User: The target is a stress-response A/B barrel domain-containing protein from leotiomyceta, possibly a single domain of it.

Target sequence: MPITRVTLFKVPEEEHRQQLLAMYKTMAQDALKDGKPYIRSVRAGSTFDDQRRQGYTLAVVSEFDSVDDMNYYDNDCKAHANLKVVAKNVHQGVMMTFFESVTN

Starting nanobody, numbered sequentially along the chain: QVQLVESGGGLVQPGGSLRLSCAASGFSLQFFNTYWVRQAPGKGPEWLSHMSPSGYTIKYTDSVKGRFTISRDNAKNTLYLQMNSLKPDDTAVYYCVAKDSWFPELEYWGQGTQVTVSS

Computed backbone of the complex, before any changes:
């Protein structure tokens, strides 16, 4: 079953947001499992300046074919590991959740 | 309530085998990095083995490589350590550990099970 994942970051500095976004821009191509791309899609962007964002300045929506592929992304994927090093140095909060969509 | 419970320890002769189990409740092991750690009397903890959530990464410290095998059964929410060719130096309390890669506060330890290798 496909998995949709939402990740929100509190990244206050624009330079850091642009660094992360550059990595996300090519993540679906750069992330490899057994030498092949495995992520269905990655969409990421800076959030609009809206009071309801509650300090979450960067949003990511990613899709995987399975929980196993999402688990690989989090713990075994070199491209994501490189991103996580940057993210952990620059974010002031992260929220992440994932689900099977009930919609098309 | 989050809990890890180890079992399967005991007294065994050198050269023998034991299989340790670590049953998890209150959370799903399949999303966590899992480890076996041992602590002998008067020594610091030794991190023996690691299994990533996907099972794609499996690692062992040199002292147990080739003798110990980590495995997991997601349906039973249980982690295992098969220990073969046991030596007196393997005598320790063995713990299972589950850690998240994003949230450092999500780190859970069992209470441990004693393994004694002695004739």
């Amino acid at each position: 079953m496909p998995i949709t994942r939402v990740t929100l970051f509190k990244v206050p500095e624009e330079e850091h947001r642009q660094q992360l976004l550059a990595m996300y821009k090519t993540m679906a191509q750069d992330a490899l499992k057994d030498g092949k791309p495995y992520i269905r899609s990655v969409r990421a962007g800076s959030t609009f300046d809206d009071q309801r964002r509650q300090g979450y300045t960067l949003a990511v929506v990613s899709e995987f074919d399975s929980v196993d592929d999402m688990n690989y992304y989090d713990n075994d994927c070199k491209a994501h590991a490189n991103l996580k090093v940057v993210a952990k140095n620059v974010h002031q909060g992260v929220m992440m959740t994932f689900f099977e969509s009930v919609t098309n | 309530q989050v809990q890890l419970v180890e079992s399967g320890g005991g007294l065994v002769q050198p050269g023998g085998s034991l299989r340790l189990s670590c049953a998890a409740s209150g959370f799903s092991l399949q999303f966590f990095n899992t480890y076996w750690v041992r602590q002998a009397p008067g020594k610091g903890p030794e991190w023996l083995s690691h299994m990533s959530p996907s099972g794609y990464t499996i690692k062992y410290t040199d002292s147990v490589k080739g003798r110990f095998t980590i495995s997991r059964d997601n349906a039973k929410n249980t982690l295992y350590l098969q220990m073969n060719s046991l030596k007196p130096d393997d005598t320790a309390v063995y713990y299972c550990v589950a850690k998240d890669s994003w949230f450092p506060e999500l780190e859970y330890w069992g209470q441990g099970t004693q393994v004694t290798v002695s004739s």

Advisor: Every structure and binding outcome here is a prediction, with no measured affinity behind it.

User: What does Ser101Leu in the nanobody's CDR3 do?

Advisor: It ranks far lower than the start, which remains the incumbent. Ser101 hydrogen-bonds to the target's Lys84 and, through its backbone, to Lys88. Leucine has no polar group to offer these lysines, which may explain why no reliable complex is predicted.

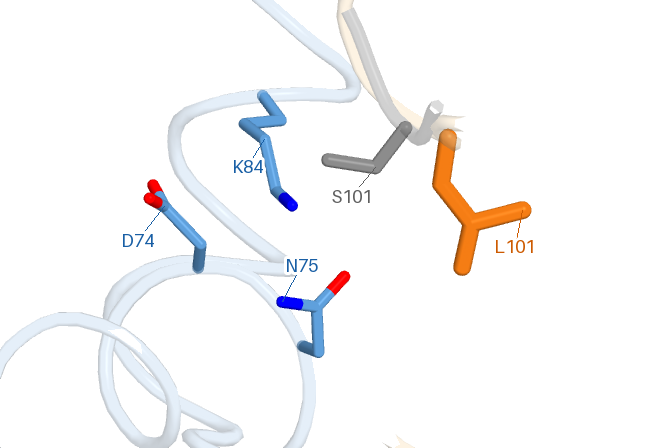
Ser101Leu, with the old side chain gray, the new one orange, and target Asp74, Asn75 and Lys84 blue. Throughout, dashed lines are the polar contacts of just the one model drawn; some don't hold up in repeat predictions, and the text doesn't count them.

User: And Tyr56Glu, in CDR2?

Advisor: Predicted affinity is much lower. Tyr56 hydrogen-bonds to the target's Asp34 and rests against Asp34, Tyr72 and Asp76. Glutamate removes the ring and brings negative charge toward aspartates, both plausible reasons the placement becomes uncertain.

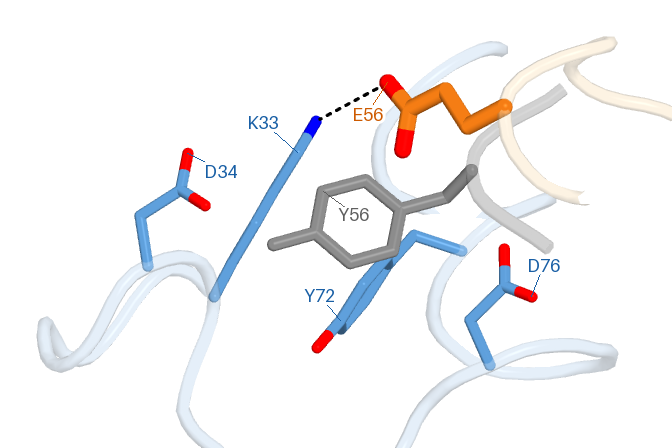
Tyr56Glu with target Lys33, Asp34, Tyr72 and Asp76.

User: How does Ser101Gln + Trp102Tyr fare?

Advisor: Computed binding drops sharply, and the model cannot settle on a binding mode. In the incumbent, Trp102 of CDR3 lies against the target's Phe9, Lys84, Ala87 and Lys88. This candidate shrinks that ring while lengthening its neighbour, so neither mutation can be blamed alone.

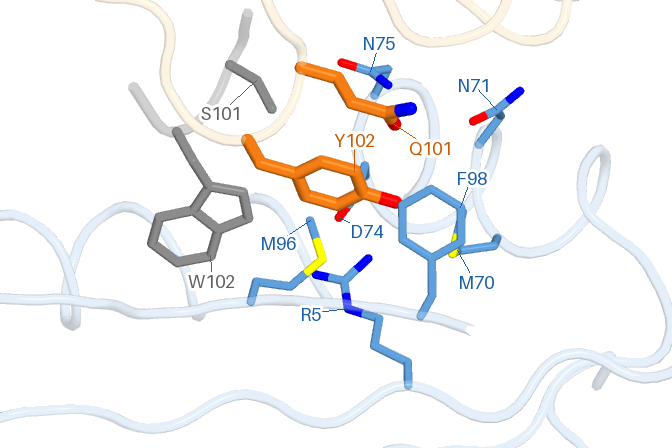
Ser101Gln + Trp102Tyr laid onto the incumbent's pose, with target residues including Arg5, Asp74 and Met96.

User: What about Pro53Val in CDR2?

Advisor: It is far inferior by the score. Pro53 sits against the target's helical Asn71 and Asn75, whereas valine yields no dependable pose. A branched, nonpolar side chain may fit poorly against these amides.

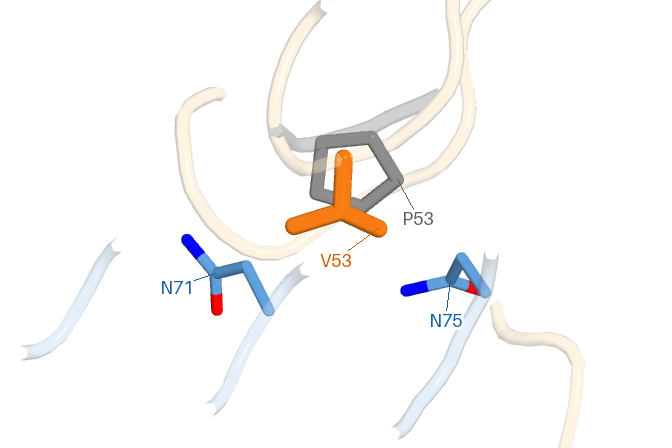
Pro53Val beside target Asn71 and Asn75.

User: Does Thr57Asn, also in CDR2, change anything?

Advisor: It ranks lower. Thr57 hydrogen-bonds to the target's Asp76 through both side chain and backbone. Asparagine still bonds to Asp76, but the backbone bond disappears, suggesting that threonine holds the loop in a better position.

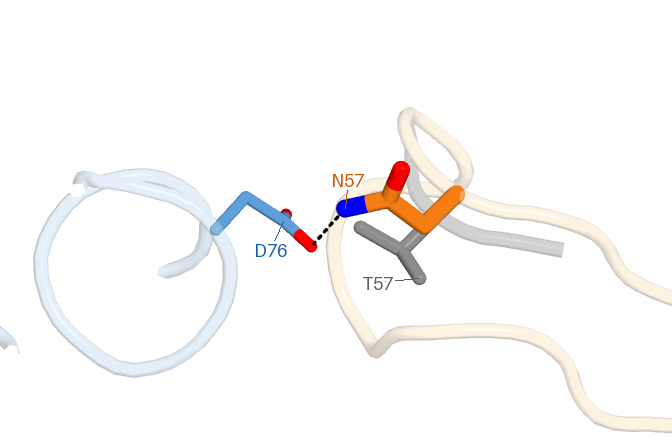
Thr57Asn with target Asp76.

User: And Thr57Ile?

Advisor: Predicted affinity falls much further, with no trustworthy docking. Isoleucine keeps threonine's branching but lacks its hydroxyl. Taken with asparagine's milder loss, this suggests the target's Asp76 needs a hydrogen-bond donor here.

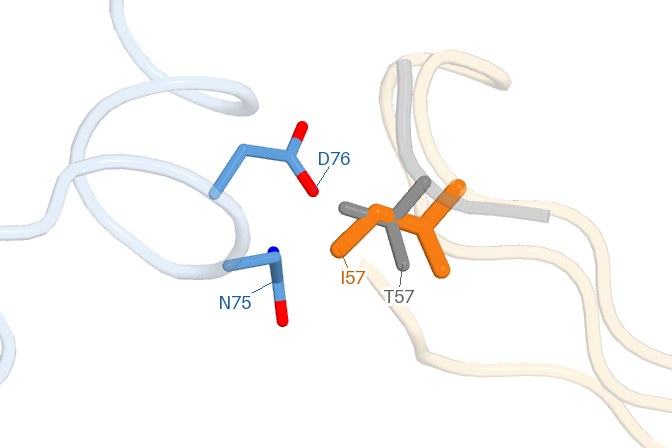
Thr57Ile near target Asn75 and Asp76.

User: What happens with Tyr56Val?

Advisor: Computed binding goes down, and the placement is unreliable. Valine avoids glutamate's charge, yet it cannot hydrogen-bond to the target's Asp34 and is probably too short to cover Tyr72 and Asp76 as the ring does.

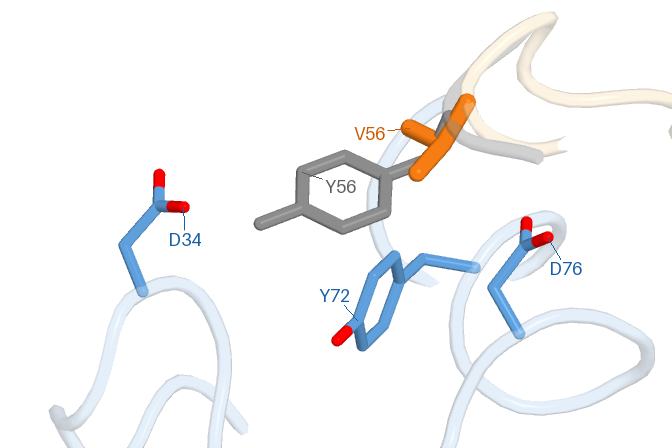
Tyr56Val with target Asp34, Tyr72 and Asp76.

User: How about Trp102Gln?

Advisor: This candidate ranks far below the incumbent and has no clear bound arrangement. Tryptophan's broad face spans the target's Phe9 on a strand and Lys84, Ala87 and Lys88 on a helix. A slim, polar glutamine presumably cannot fill that space.

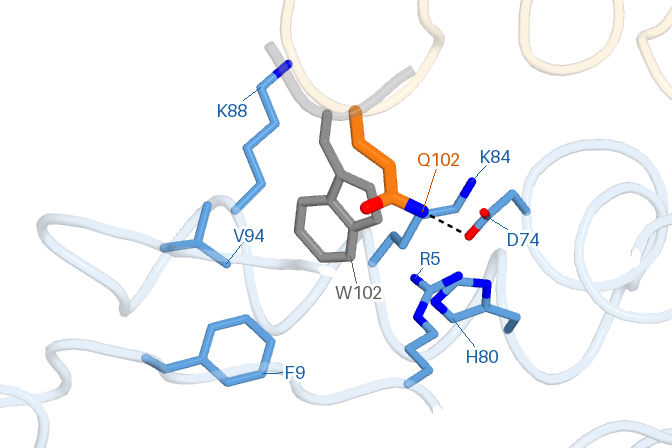
Trp102Gln with target residues including Phe9, Lys84 and Lys88.

User: What does Phe103Tyr do in CDR3?

Advisor: Predicted affinity is far lower. Phe103 leans on the target's Val94, in a strand. Tyrosine's added hydroxyl may be unwelcome on this nonpolar surface, but without a credible pose, the contacts cannot explain so large a loss.

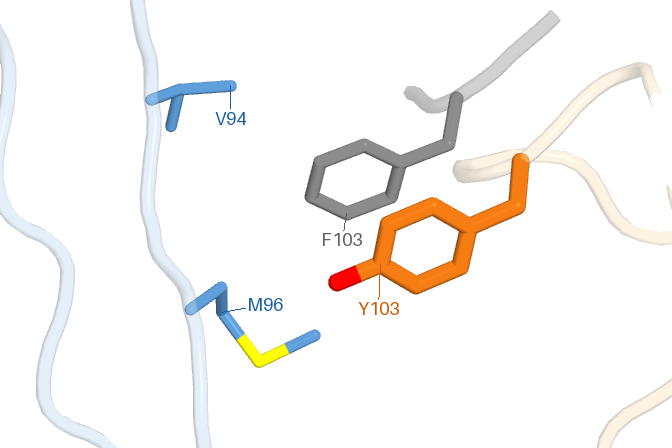
Phe103Tyr beside target Val94 and Met96.

User: And Tyr56Gly?

Advisor: By the score it is greatly inferior, and its position on the target is unresolved. Glycine leaves no side chain to meet the target's Asp34, Tyr72 or Asp76, and may also loosen the loop.

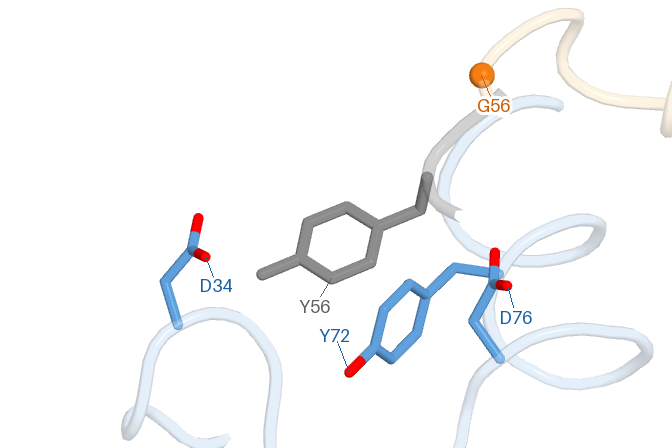
Tyr56Gly with target Asp34, Tyr72 and Asp76.

User: What about Tyr56Asn?

Advisor: Computed binding goes steeply down, again without a dependable complex. Asparagine can donate hydrogen bonds, but lacks tyrosine's reach toward the target's Asp34 and its flat surface for Tyr72. Polarity alone appears insufficient.

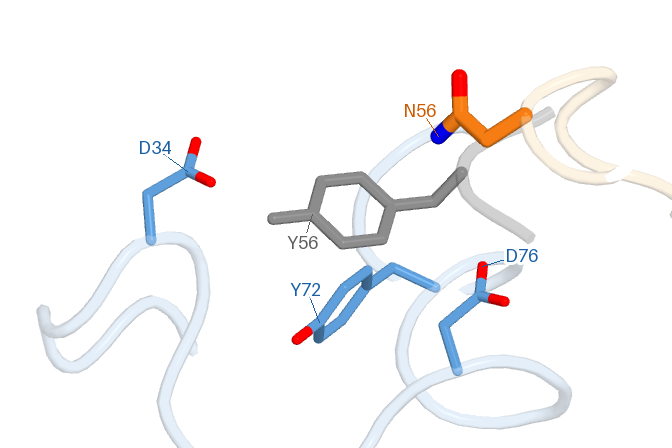
Tyr56Asn with target Asp34, Tyr72 and Asp76.

User: How does Trp102Phe compare?

Advisor: It ranks much lower, with the docking left in doubt. Phenylalanine is aromatic but smaller, so bridging the target's Phe9 and the Lys84 to Lys88 stretch seems to take tryptophan's full double ring.

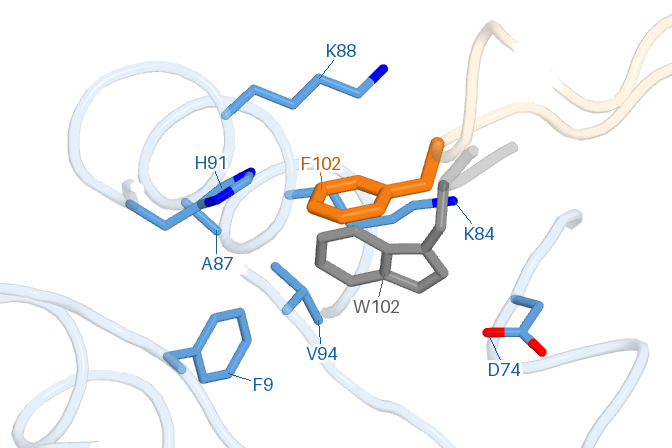
Trp102Phe with target residues including Phe9, Ala87 and Val94.

User: What comes of Ser101Asp?

Advisor: Predicted affinity is higher, making this the incumbent. Where serine's side chain hydrogen-bonds to the target's Lys84, aspartate forms salt bridges with both Lys84 and Lys88, and the backbone bond to Lys88 persists. The lysines sit a helical turn apart, so a single carboxylate can reach both. That charge pairing, which leucine cannot offer, likely explains the gain.

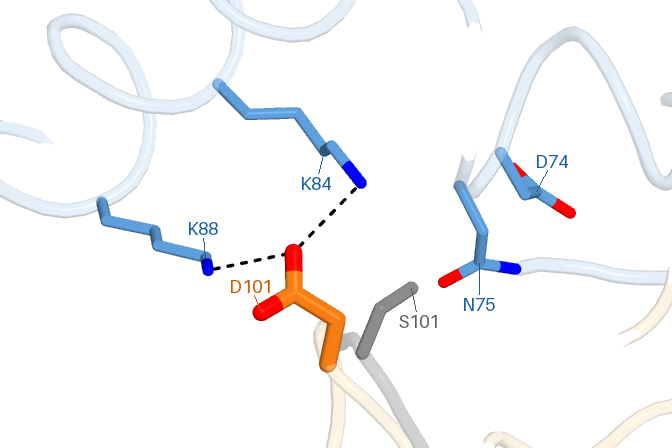
Ser101Asp with target Asp74, Asn75, Lys84 and Lys88.

User: On that background, what does Ser52Thr + Ser54Gly in CDR2 do?

Advisor: It is superior by the score, and both mutations carry forward. Thr52 keeps serine's hydrogen bond to the target's Asp76 and adds packing against Asn75 and Asp76. Gly54 gives up serine's bond to Asp76 and its contact with Asn71 and Tyr72, only grazing Asp68. Meanwhile the nanobody's Tyr56 leaves the target's Asp34, hydrogen-bonds to Lys33 and Asp68, and rests against Asp68. The loop may simply seat better, but neither mutation can be credited separately.

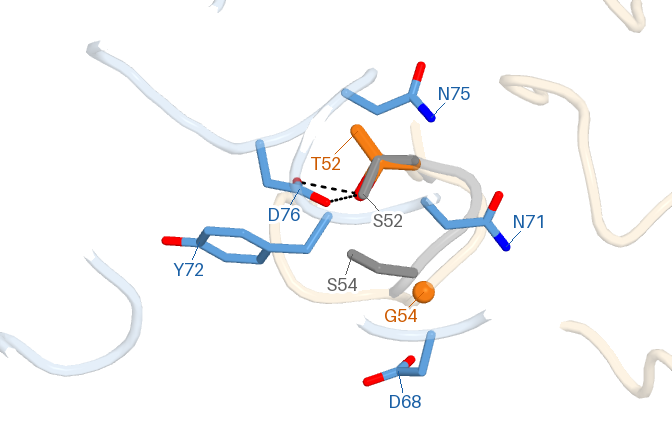
Ser52Thr + Ser54Gly with target Asp68, Asn71, Tyr72, Asn75 and Asp76.

User: And Phe31Leu, in CDR1?

Advisor: Computed binding falls a long way, and no convincing complex emerges. The incumbent's Phe31 nestles against the target's Val67 and Phe98, where helix meets strand. Leucine is also hydrophobic, so the missing ring's size and flatness probably matter.

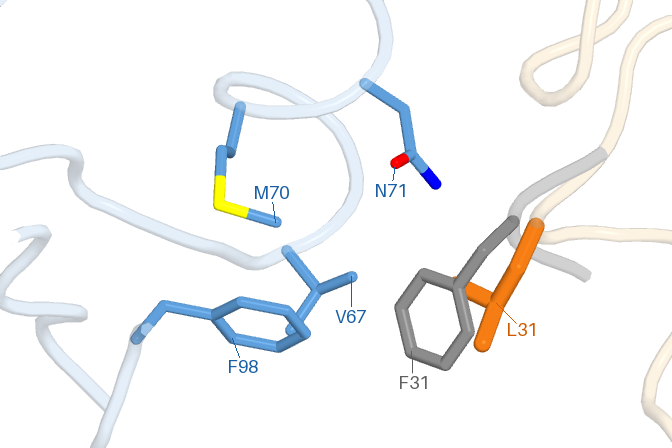
Phe31Leu with target Val67, Met70, Asn71 and Phe98.

User: What about Pro53Asn?

Advisor: It ranks higher and becomes the incumbent. Proline's packing on the target's Asn71 and Asn75 gives way to hydrogen bonds with Asp74 and Asn75, while the nanobody's Phe31 gains contact with Asn71. Given valine's result on the starting design, this polar patch seems to prefer a bonding partner, and proline's rigidity looks dispensable.

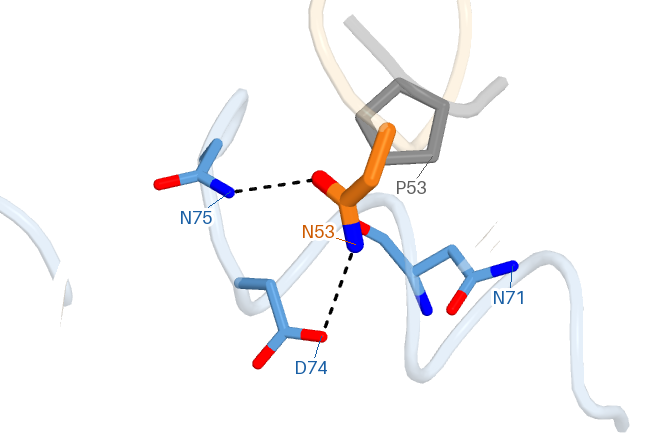
Pro53Asn with target Asn71, Asp74 and Asn75.

User: How does Gly55Asp in CDR2 fare?

Advisor: Predicted affinity is much lower, and the pose is uncertain. Gly55 only brushes the target's Asp76, so lost contacts do not account for it. The loop may need glycine's backbone freedom, or the acidic surface may repel the added charge.

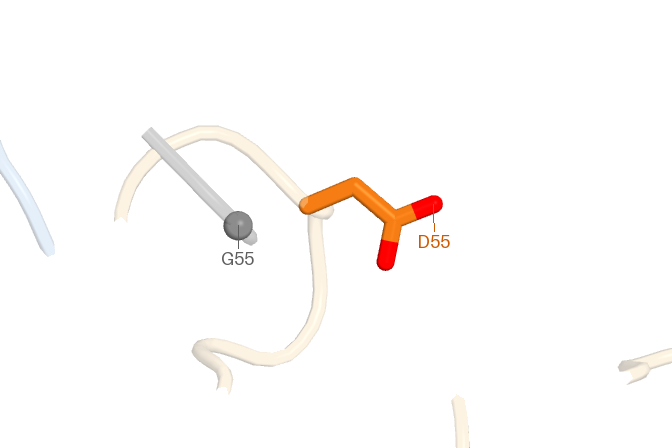
Gly55Asp, with no target residue close enough to be drawn.

User: And Phe103Pro?

Advisor: It is inferior by the score, so the incumbent stays. Proline still touches the target's Val94, and the nanobody's Phe31 picks up target Met70. However, Asp101 loses its salt bridge and backbone bond to the target's Lys88, and Trp102 loses contact with target Ala87. Proline probably reshapes CDR3 at its neighbours' expense.

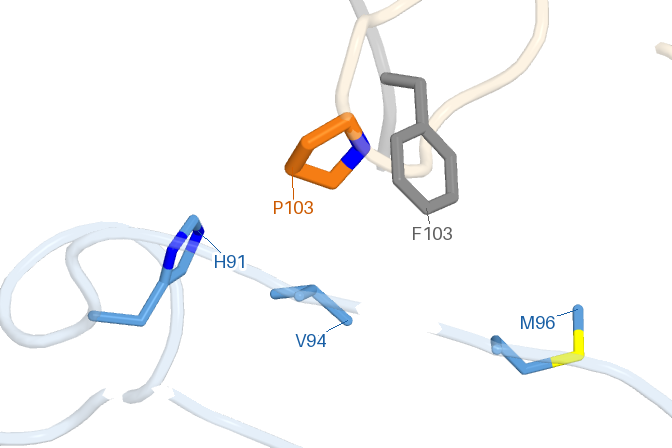
Phe103Pro with target His91, Val94 and Met96.

User: Which design is best overall?

Advisor: The one carrying Ser52Thr + Pro53Asn + Ser54Gly + Ser101Asp. It ranks far higher than the start, and its interface is predicted with confidence.

Final sequence: QVQLVESGGGLVQPGGSLRLSCAASGFSLQFFNTYWVRQAPGKGPEWLSHMTNGGYTIKYTDSVKGRFTISRDNAKNTLYLQMNSLKPDDTAVYYCVAKDDWFPELEYWGQGTQVTVSS

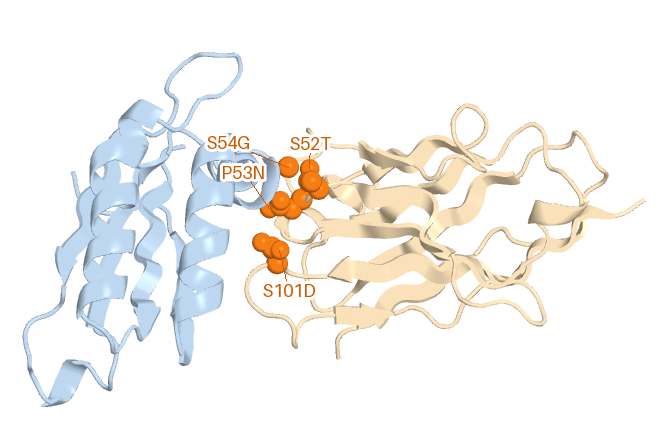
The final complex, with the target pale blue, the nanobody pale orange, and side chains that differ from the start as orange spheres.

User: What does this target want from a binder?

Advisor: The predictions favor large aromatics on its nonpolar patches: the nanobody's Phe31 against target Val67 and Phe98, Trp102 between target Phe9 and the lysine-bearing helix, and Phe103 on target Val94. Beside them, a short acidic side chain at binder position 101 suits the target's Lys84 and Lys88.

The target's acidic face favors neutral hydrogen-bond donors in CDR2: Thr52 and Thr57 for target Asp76, Asn53 for target Asp74 and Asn75, and the long ring of Tyr56 for target Lys33 and Asp68. Glycine is favored at binder position 55, while its benefit at 54 is seen only together with Thr52.

In the binder, the predictions argue against shrinking the aromatics, adding a hydroxyl or proline at 103, placing acids at 55 or 56, and putting branched nonpolar side chains at 53, 57 or 101.